Q: The target is the molybdopterin synthase sulfur carrier subunit from the TACK group.

Target sequence: MMKIKVKFFALIRELAGTKEIEIECREGMKISDLLRELTNTLPDKFREYVFEGSEVSKSLIILVNGKGISEMKGLETELKDSDEIALLPPVSGG

Starting nanobody binder, numbered sequentially: QVQLVESGGGLVQPGRSLRLSCAASGYILELHNNAWYRQAPGKQRELVASIMKSGVLIYADSVKGRFTISRDNGKNTVYLQMNSLKPEDTAVYYCNVDNGKYWGQGTQVTVSS

Predicted complex (target, then binder):
Amino acid sequence: MMKIKVKFFALIRELAGTKEIEIECREGMKISDLLRELTNTLPDKFREYVFEGSEVSKSLIILVNGKGISEMKGLETELKDSDEIALLPPVSGG
Amino acid sequence: QVQLVESGGGLVQPGRSLRLSCAASGYILELHNNAWYRQAPGKQRELVASIMKSGVLIYADSVKGRFTISRDNGKNTVYLQMNSLKPEDTAVYYCNVDNGKYWGQGTQVTVSS
Repeated sequence: MMKIKVKFFALIRELAGTKEIEIECREGMKISDLLRELTNTLPDKFREYVFEGSEVSKSLIILVNGKGISEMKGLETELKDSDEIALLPPVSGG
Repeated sequence: QVQLVESGGGLVQPGRSLRLSCAASGYILELHNNAWYRQAPGKQRELVASIMKSGVLIYADSVKGRFTISRDNGKNTVYLQMNSLKPEDTAVYYCNVDNGKYWGQGTQVTVSS
């Protein structure tokens, strides 16, 4: 079993109803699997934001240890023990 | 007809333990996601722990390391073992099955300081 921390920011924090959770899971879990598990346990409004129909919203920003998944394998990025995942809404600029 | 019956709540001193049970009838728990939620007076209901049908366990940050969710498939019952209880854990605890589809009546947990 590995342990993953998921942090929710801004609007996503409100939709999730919490700022942070810990997940215990088997090795081999991917970001796509994580999102499905989260939407199956968190409020419906969270799912409606994360998914546009059957597809993950292109507006959702996903970081693994501070690095965007677009710089990795995207939704197929495998999670590792002690990873910190951040879910953020689109950035409006710095 | 689906019924979820929570039990095991009560009044305890800080640092003590309680074990909550949610016995189900009319629904096979292991085929669905199961969760415990809690609601303190004046606060929003919040996730405490989930045991997903995939085998994934999910814990709120406030309870990680202290609470353990588990399920006995033979008894069709999901449990919440609550160790090192704090006054902040005082709430009505609700059993939930199938992503909010079915809810128990709730059981009161009071941690007196």

A: All structures and binding outcomes here are computed predictions, not measurements.

Q: Tell me if changing the binder's asparagine 34 to threonine and glycine 100 to glutamine compromises binding.

A: It doesn't; predicted binding is far stronger. The starting design has no reliable docked position, while this mutant does. Thr34 in CDR1 makes no consistent target contact, and Gln100 in CDR3 only grazes the target's Leu42 and Pro43. These contacts don't explain the gain, and neither mutation can be credited alone. Both enter the template, the best design so far, on which each new mutant is built.

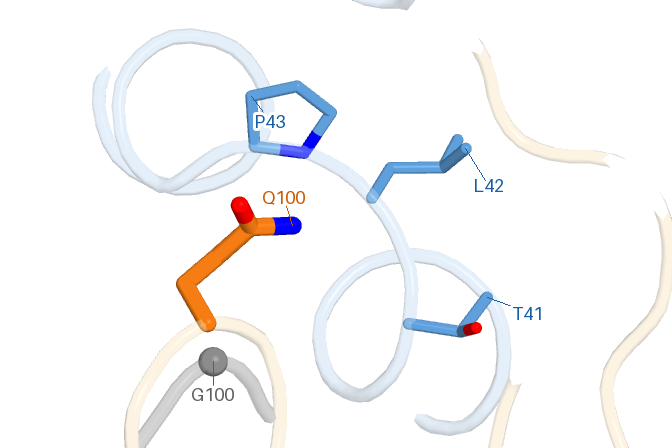
Glycine 100 to glutamine near target Thr41, Leu42 and Pro43, with the old residue gray, the new orange and the target's blue. Here and below, any dashes link polar atoms that lie close in one sampled model; only those that persist from model to model count as bonds in the text.

Q: Does isoleucine 58 to lysine weaken the interaction between the binder and the target?

A: Yes, the modelled interaction weakens sharply. In the template, Ile58 of CDR2 rests against the target's Ile21 and Thr41; with lysine, no convincing complex forms. A charge is probably unwelcome in that largely nonpolar spot, so Ile58 stays.

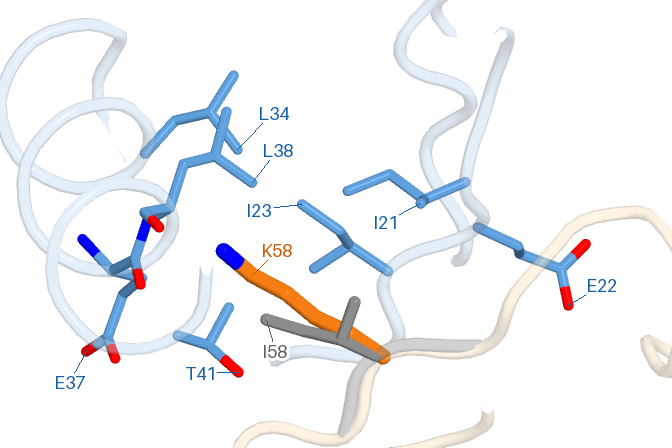
Isoleucine 58 to lysine, overlaid on the template's pose, with target Ile21, Ile23 and Thr41.

Q: Does serine 50 to glycine improve recognition of the target?

A: No, predicted recognition worsens. Ser50 in CDR2 hydrogen-bonds to the target's Thr41, whereas glycine holds no lasting contact. Binder Ile58 gains contact with target Ile23, but binder Met52 leaves target Asn40, and framework Asp61 loses its backbone bond to target Glu20. The serine hydroxyl may help seat the binder, and it is kept.

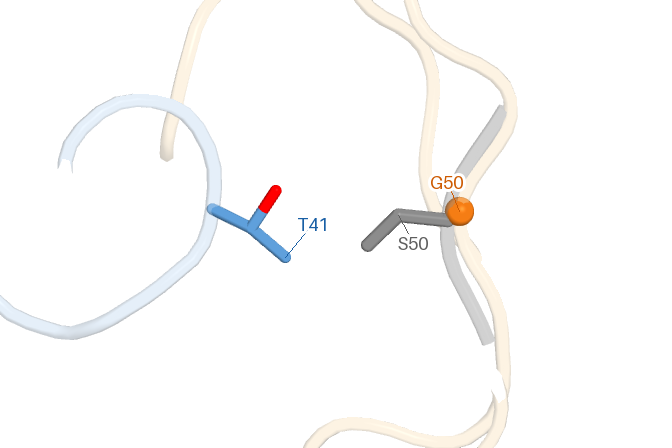
Serine 50 to glycine beside target Thr41.

Q: Does tyrosine 59 to aspartate weaken binding?

A: Yes, severely, in the prediction. Tyr59 in CDR2 pairs its backbone with the target's Glu22 and lies against Glu24. The aspartate mutant has no dependable placement, plausibly because it removes the ring and brings negative charge near two glutamates. The template stands.

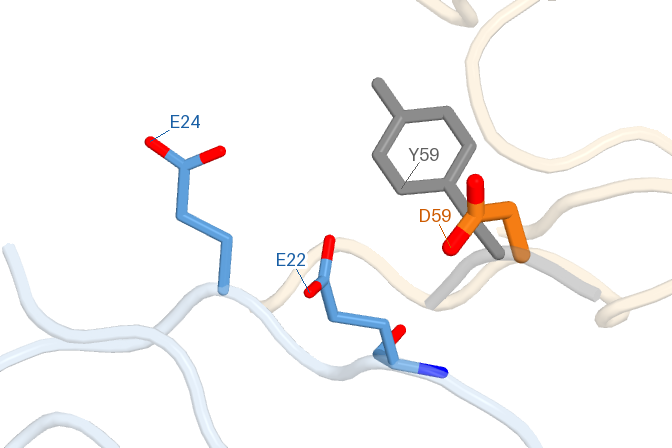
Tyrosine 59 to aspartate beside target Glu22 and Glu24.

Q: Label the isoleucine 58 to tyrosine mutant as gain, loss or neutral for binding.

A: A large predicted loss. The template's packing against target Ile21 and Thr41 gives way to an uncertain docking. The ring may be too bulky for a site that seems to suit a compact, nonpolar side chain. Ile58 remains.

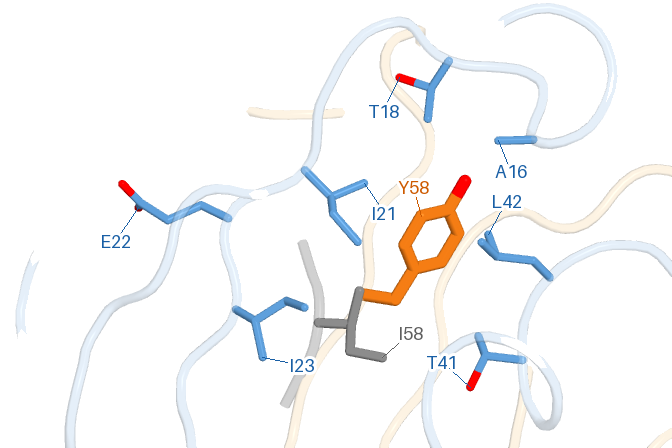
Isoleucine 58 to tyrosine among target Ile21, Ile23, Thr41 and Leu42.

Q: Tell me if tyrosine 59 to phenylalanine compromises binding.

A: No, computed binding is about the same. Phe59 preserves the backbone bond to target Glu22 and the contact with Glu24, while binder Ile58 also reaches target Ile23. The hydroxyl looks dispensable, but without a clear gain the template keeps tyrosine.

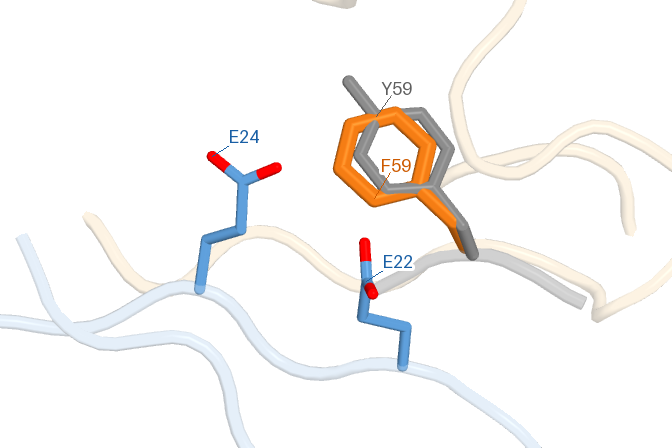
Tyrosine 59 to phenylalanine beside target Glu22 and Glu24.

Q: Does leucine 57 to valine weaken the interaction?

A: Yes, it is predicted to. Leu57 in CDR2 both bonds to the backbone of target Glu24 and packs against that residue. Valine keeps only the backbone bond, presumably lacking the reach to pack, and is not carried forward.

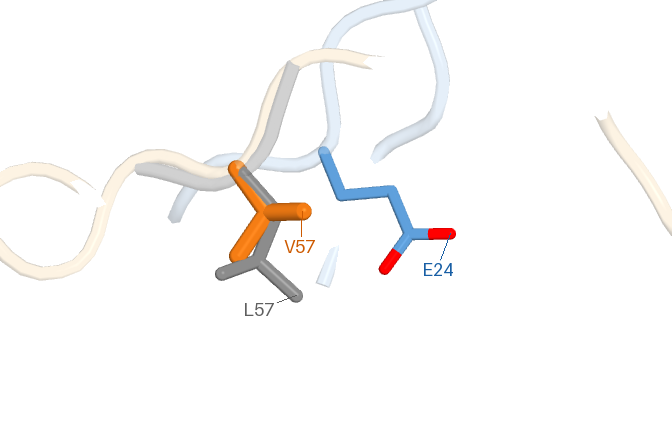
Leucine 57 to valine beside target Glu24.

Q: Does leucine 57 to phenylalanine confer better recognition?

A: Yes, modelled recognition improves. Phe57 retains both of leucine's interactions with target Glu24 and extends to Met1, while binder Ile58 picks up target Ile23. The broad ring likely offers the methionine a good nonpolar surface. Phe57 joins the template.

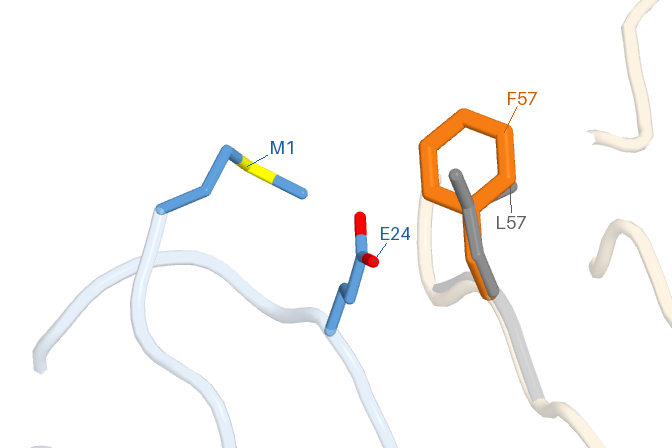
Leucine 57 to phenylalanine with target Met1 and Glu24.

Q: Does serine 50 to leucine weaken binding?

A: Yes, expected binding drops steeply. Leucine cannot supply serine's side-chain hydrogen bond to target Thr41, and the mutant finds no well-defined fit. Crowding probably adds to the cost. Ser50 stays.

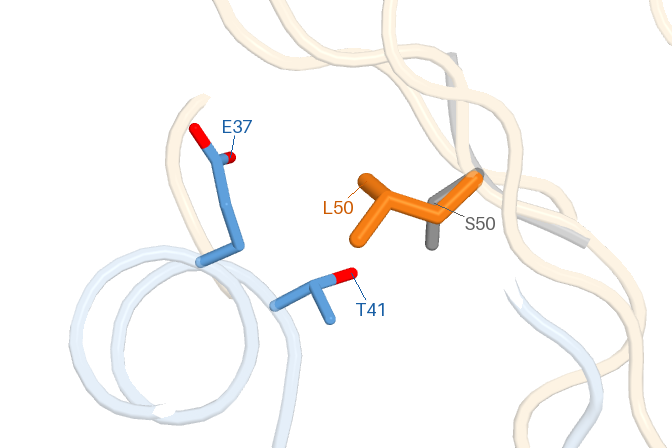
Serine 50 to leucine, overlaid on the template's pose, with target Glu37 and Thr41.

Q: Is phenylalanine 57 to tyrosine a gain, a loss or neutral?

A: Neutral, as predicted. Tyr57 still meets target Met1 and bonds to the Glu24 backbone, though it no longer packs against Glu24. That packing seems expendable when a ring reaches Met1. The template retains Phe57.

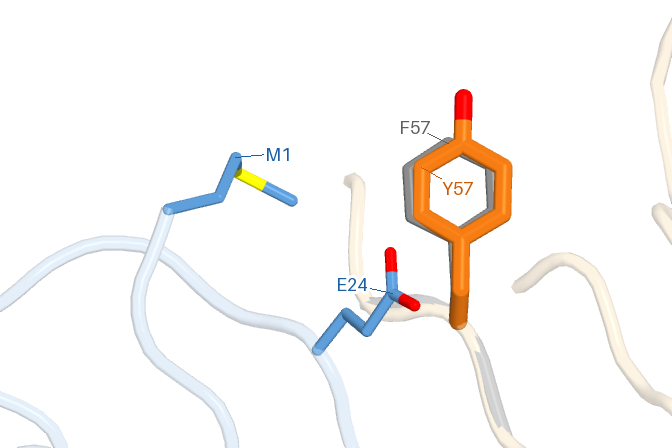
Phenylalanine 57 to tyrosine with target Met1 and Glu24.

Q: Tell me if serine 50 to asparagine compromises binding.

A: Yes, predicted binding is compromised. Asparagine also hydrogen-bonds to target Thr41, but binder Ile58 loses target Ile23, and binder Asp61 loses its backbone bond to target Glu20. A hydrogen bond alone is apparently insufficient: the larger side chain may nudge its neighbours out of place. Serine is kept.

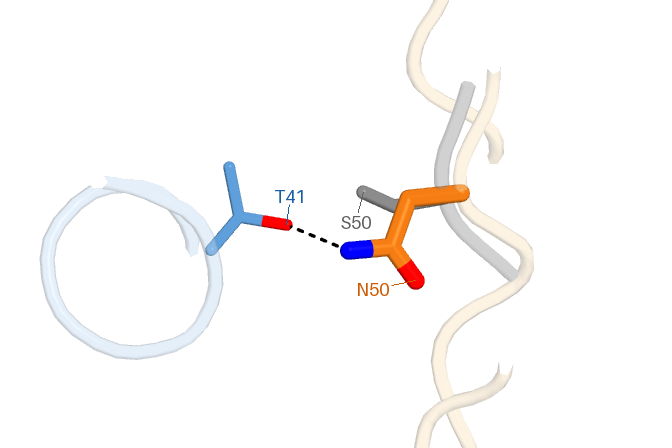
Serine 50 to asparagine beside target Thr41.

Q: Does asparagine 99 to serine weaken the interaction?

A: No, the computed interaction tightens. Asn99 in CDR3 bonds to the backbones of target Thr39 and Leu42 and touches Asn40 and Thr41. Serine keeps only the Thr39 bond and the Asn40 contact. However, binder Gln100 now bonds to the backbone of target Thr41, binder Ser50 packs against that threonine, and binder Met52 meets target Glu37. The smaller residue may let its neighbours settle closer. Ser99 enters the template.

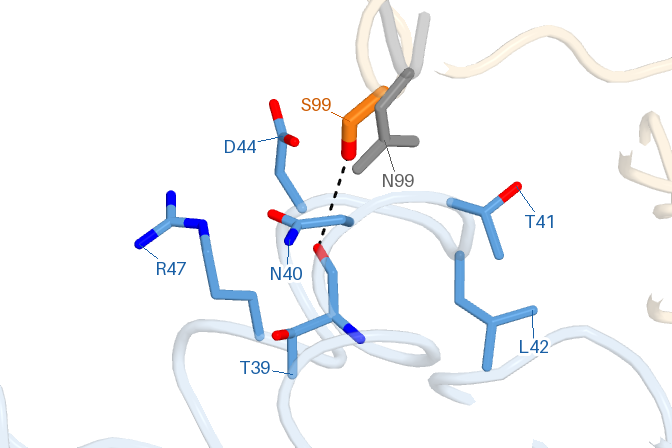
Asparagine 99 to serine near target Thr39, Asn40, Thr41 and Leu42.

Q: Do serine 54 to proline and tyrosine 59 to phenylalanine together improve recognition?

A: No, predicted recognition is far worse. Ser54 in CDR2 hydrogen-bonds to target Glu37, which proline merely brushes; Phe59 keeps tyrosine's contacts. Binder Lys64 loses its salt bridge to target Glu22, and binder Met52 and Val56 part from target Asn40 and Glu37, respectively. New contacts with the target's Cys25, Asn40 and Thr41 don't compensate. Proline is the likelier cause, since Phe59 alone is neutral on an earlier template, but no mutant isolates it. Neither mutation is kept.

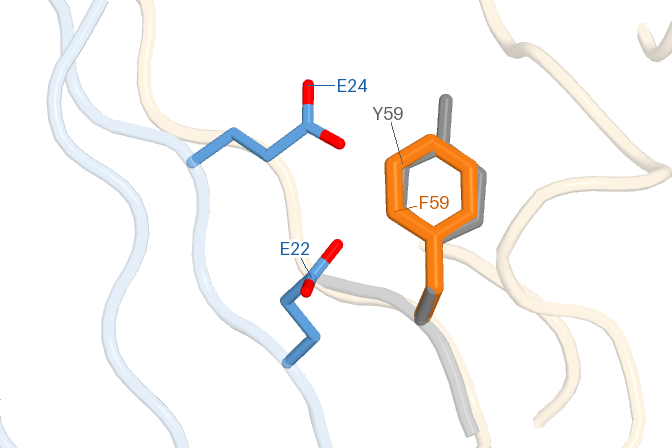
Tyrosine 59 to phenylalanine with target Glu22 and Glu24.

Q: Does pairing tyrosine 59 to phenylalanine with serine 99 to asparagine weaken binding?

A: Yes, modelled binding falls. Phe59 again matches tyrosine's contacts. Asn99 recovers its earlier ones, and binder Ile58 touches target Thr41, but that threonine loses its packing with binder Ser50 and its bond to binder Gln100. The single mutants point to position 99 as the probable cause. The template is unchanged.

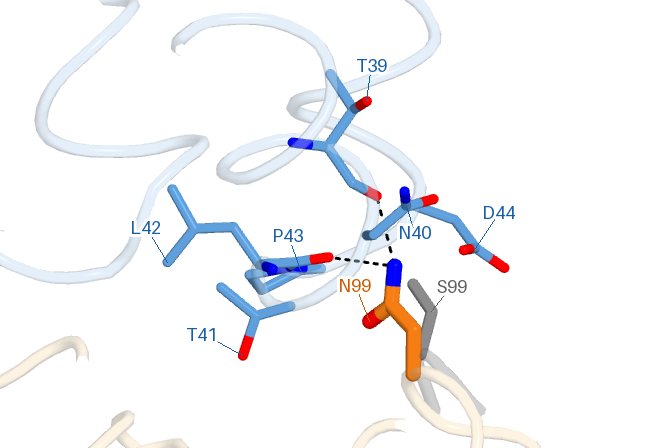
Serine 99 to asparagine near target Thr39, Asn40, Thr41 and Leu42.

Q: Label methionine 52 to glutamine as gain, loss or neutral.

A: A predicted loss. Met52 in CDR2 lies across the target's helical Glu37, Asn40 and Thr41. Glutamine engages only Glu37, though it adds hydrogen bonds there. Binder Ile58 gains target Thr41, but binder Ser50 stops packing against it, and binder Ser99 and Gln100 lose their bonds to the target backbone. Broad, flexible packing seems to suit this helix better than extra polar bonds, so Met52 stays.

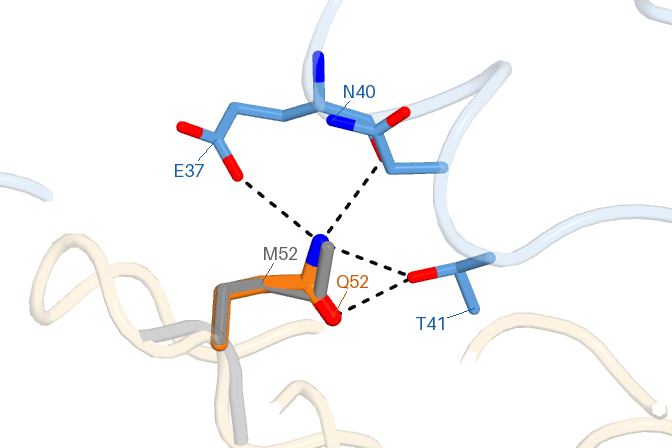
Methionine 52 to glutamine with target Glu37, Asn40 and Thr41.

Q: Tell me if phenylalanine 57 to isoleucine compromises binding.

A: Yes, computed binding suffers badly. Ile57 holds the backbone bond to target Glu24 but packs against neither it nor Met1. The binder also loses Leu47's packing with target Leu42, Ser50's with target Thr41, and Ser99's bond to target Thr39. As with valine, a side chain that branches near the backbone appears poorly shaped for this spot. Phe57 stays.

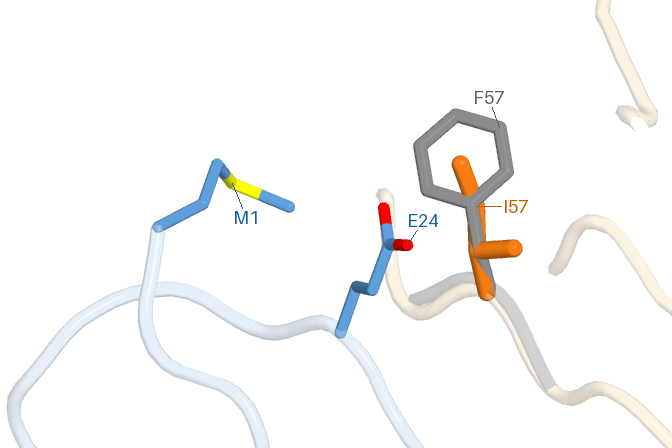
Phenylalanine 57 to isoleucine with target Met1 and Glu24.

Q: Which design comes out best?

A: The template carrying asparagine 34 to threonine, leucine 57 to phenylalanine, asparagine 99 to serine and glycine 100 to glutamine. It is predicted to bind far better than the start, with a confidently modelled interface.

Final sequence: QVQLVESGGGLVQPGRSLRLSCAASGYILELHNTAWYRQAPGKQRELVASIMKSGVFIYADSVKGRFTISRDNGKNTVYLQMNSLKPEDTAVYYCNVDSQKYWGQGTQVTVSS

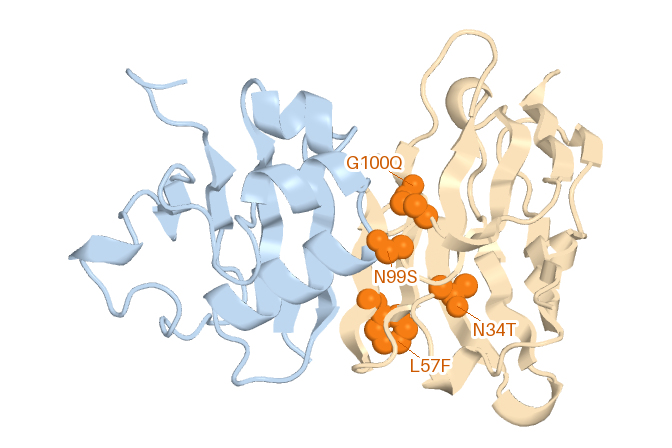
The final complex, with the target pale blue, the binder pale orange and side chains that differ from the start as orange spheres.

Q: What does this target want from a binder?

A: The predictions favor gripping both a strand and a helix. Along the strand, binder Phe57, Tyr59 and Asp61 pair backbones with target Glu24, Glu22 and Glu20, and framework Lys64 adds a salt bridge to Glu22. The preferred binder side chains are an aromatic ring at 57 to reach target Met1, a compact nonpolar isoleucine at 58 against target Ile21 and Ile23, and tyrosine or phenylalanine at 59.

At the helix, target Thr41 is the hub, hydrogen-bonded by binder Tyr37, Ser50 and Gln100. Here the predictions favor small, polar serines at binder positions 50 and 99, methionine at 52, and probably a hydrogen-bond donor at 54 for target Glu37. Thr34 and Gln100 are supported only as a pair.

They disfavor valine or isoleucine at 57, lysine or tyrosine at 58, aspartate at 59, glutamine at 52, removing or enlarging the side chain at 50, and probably proline at 54.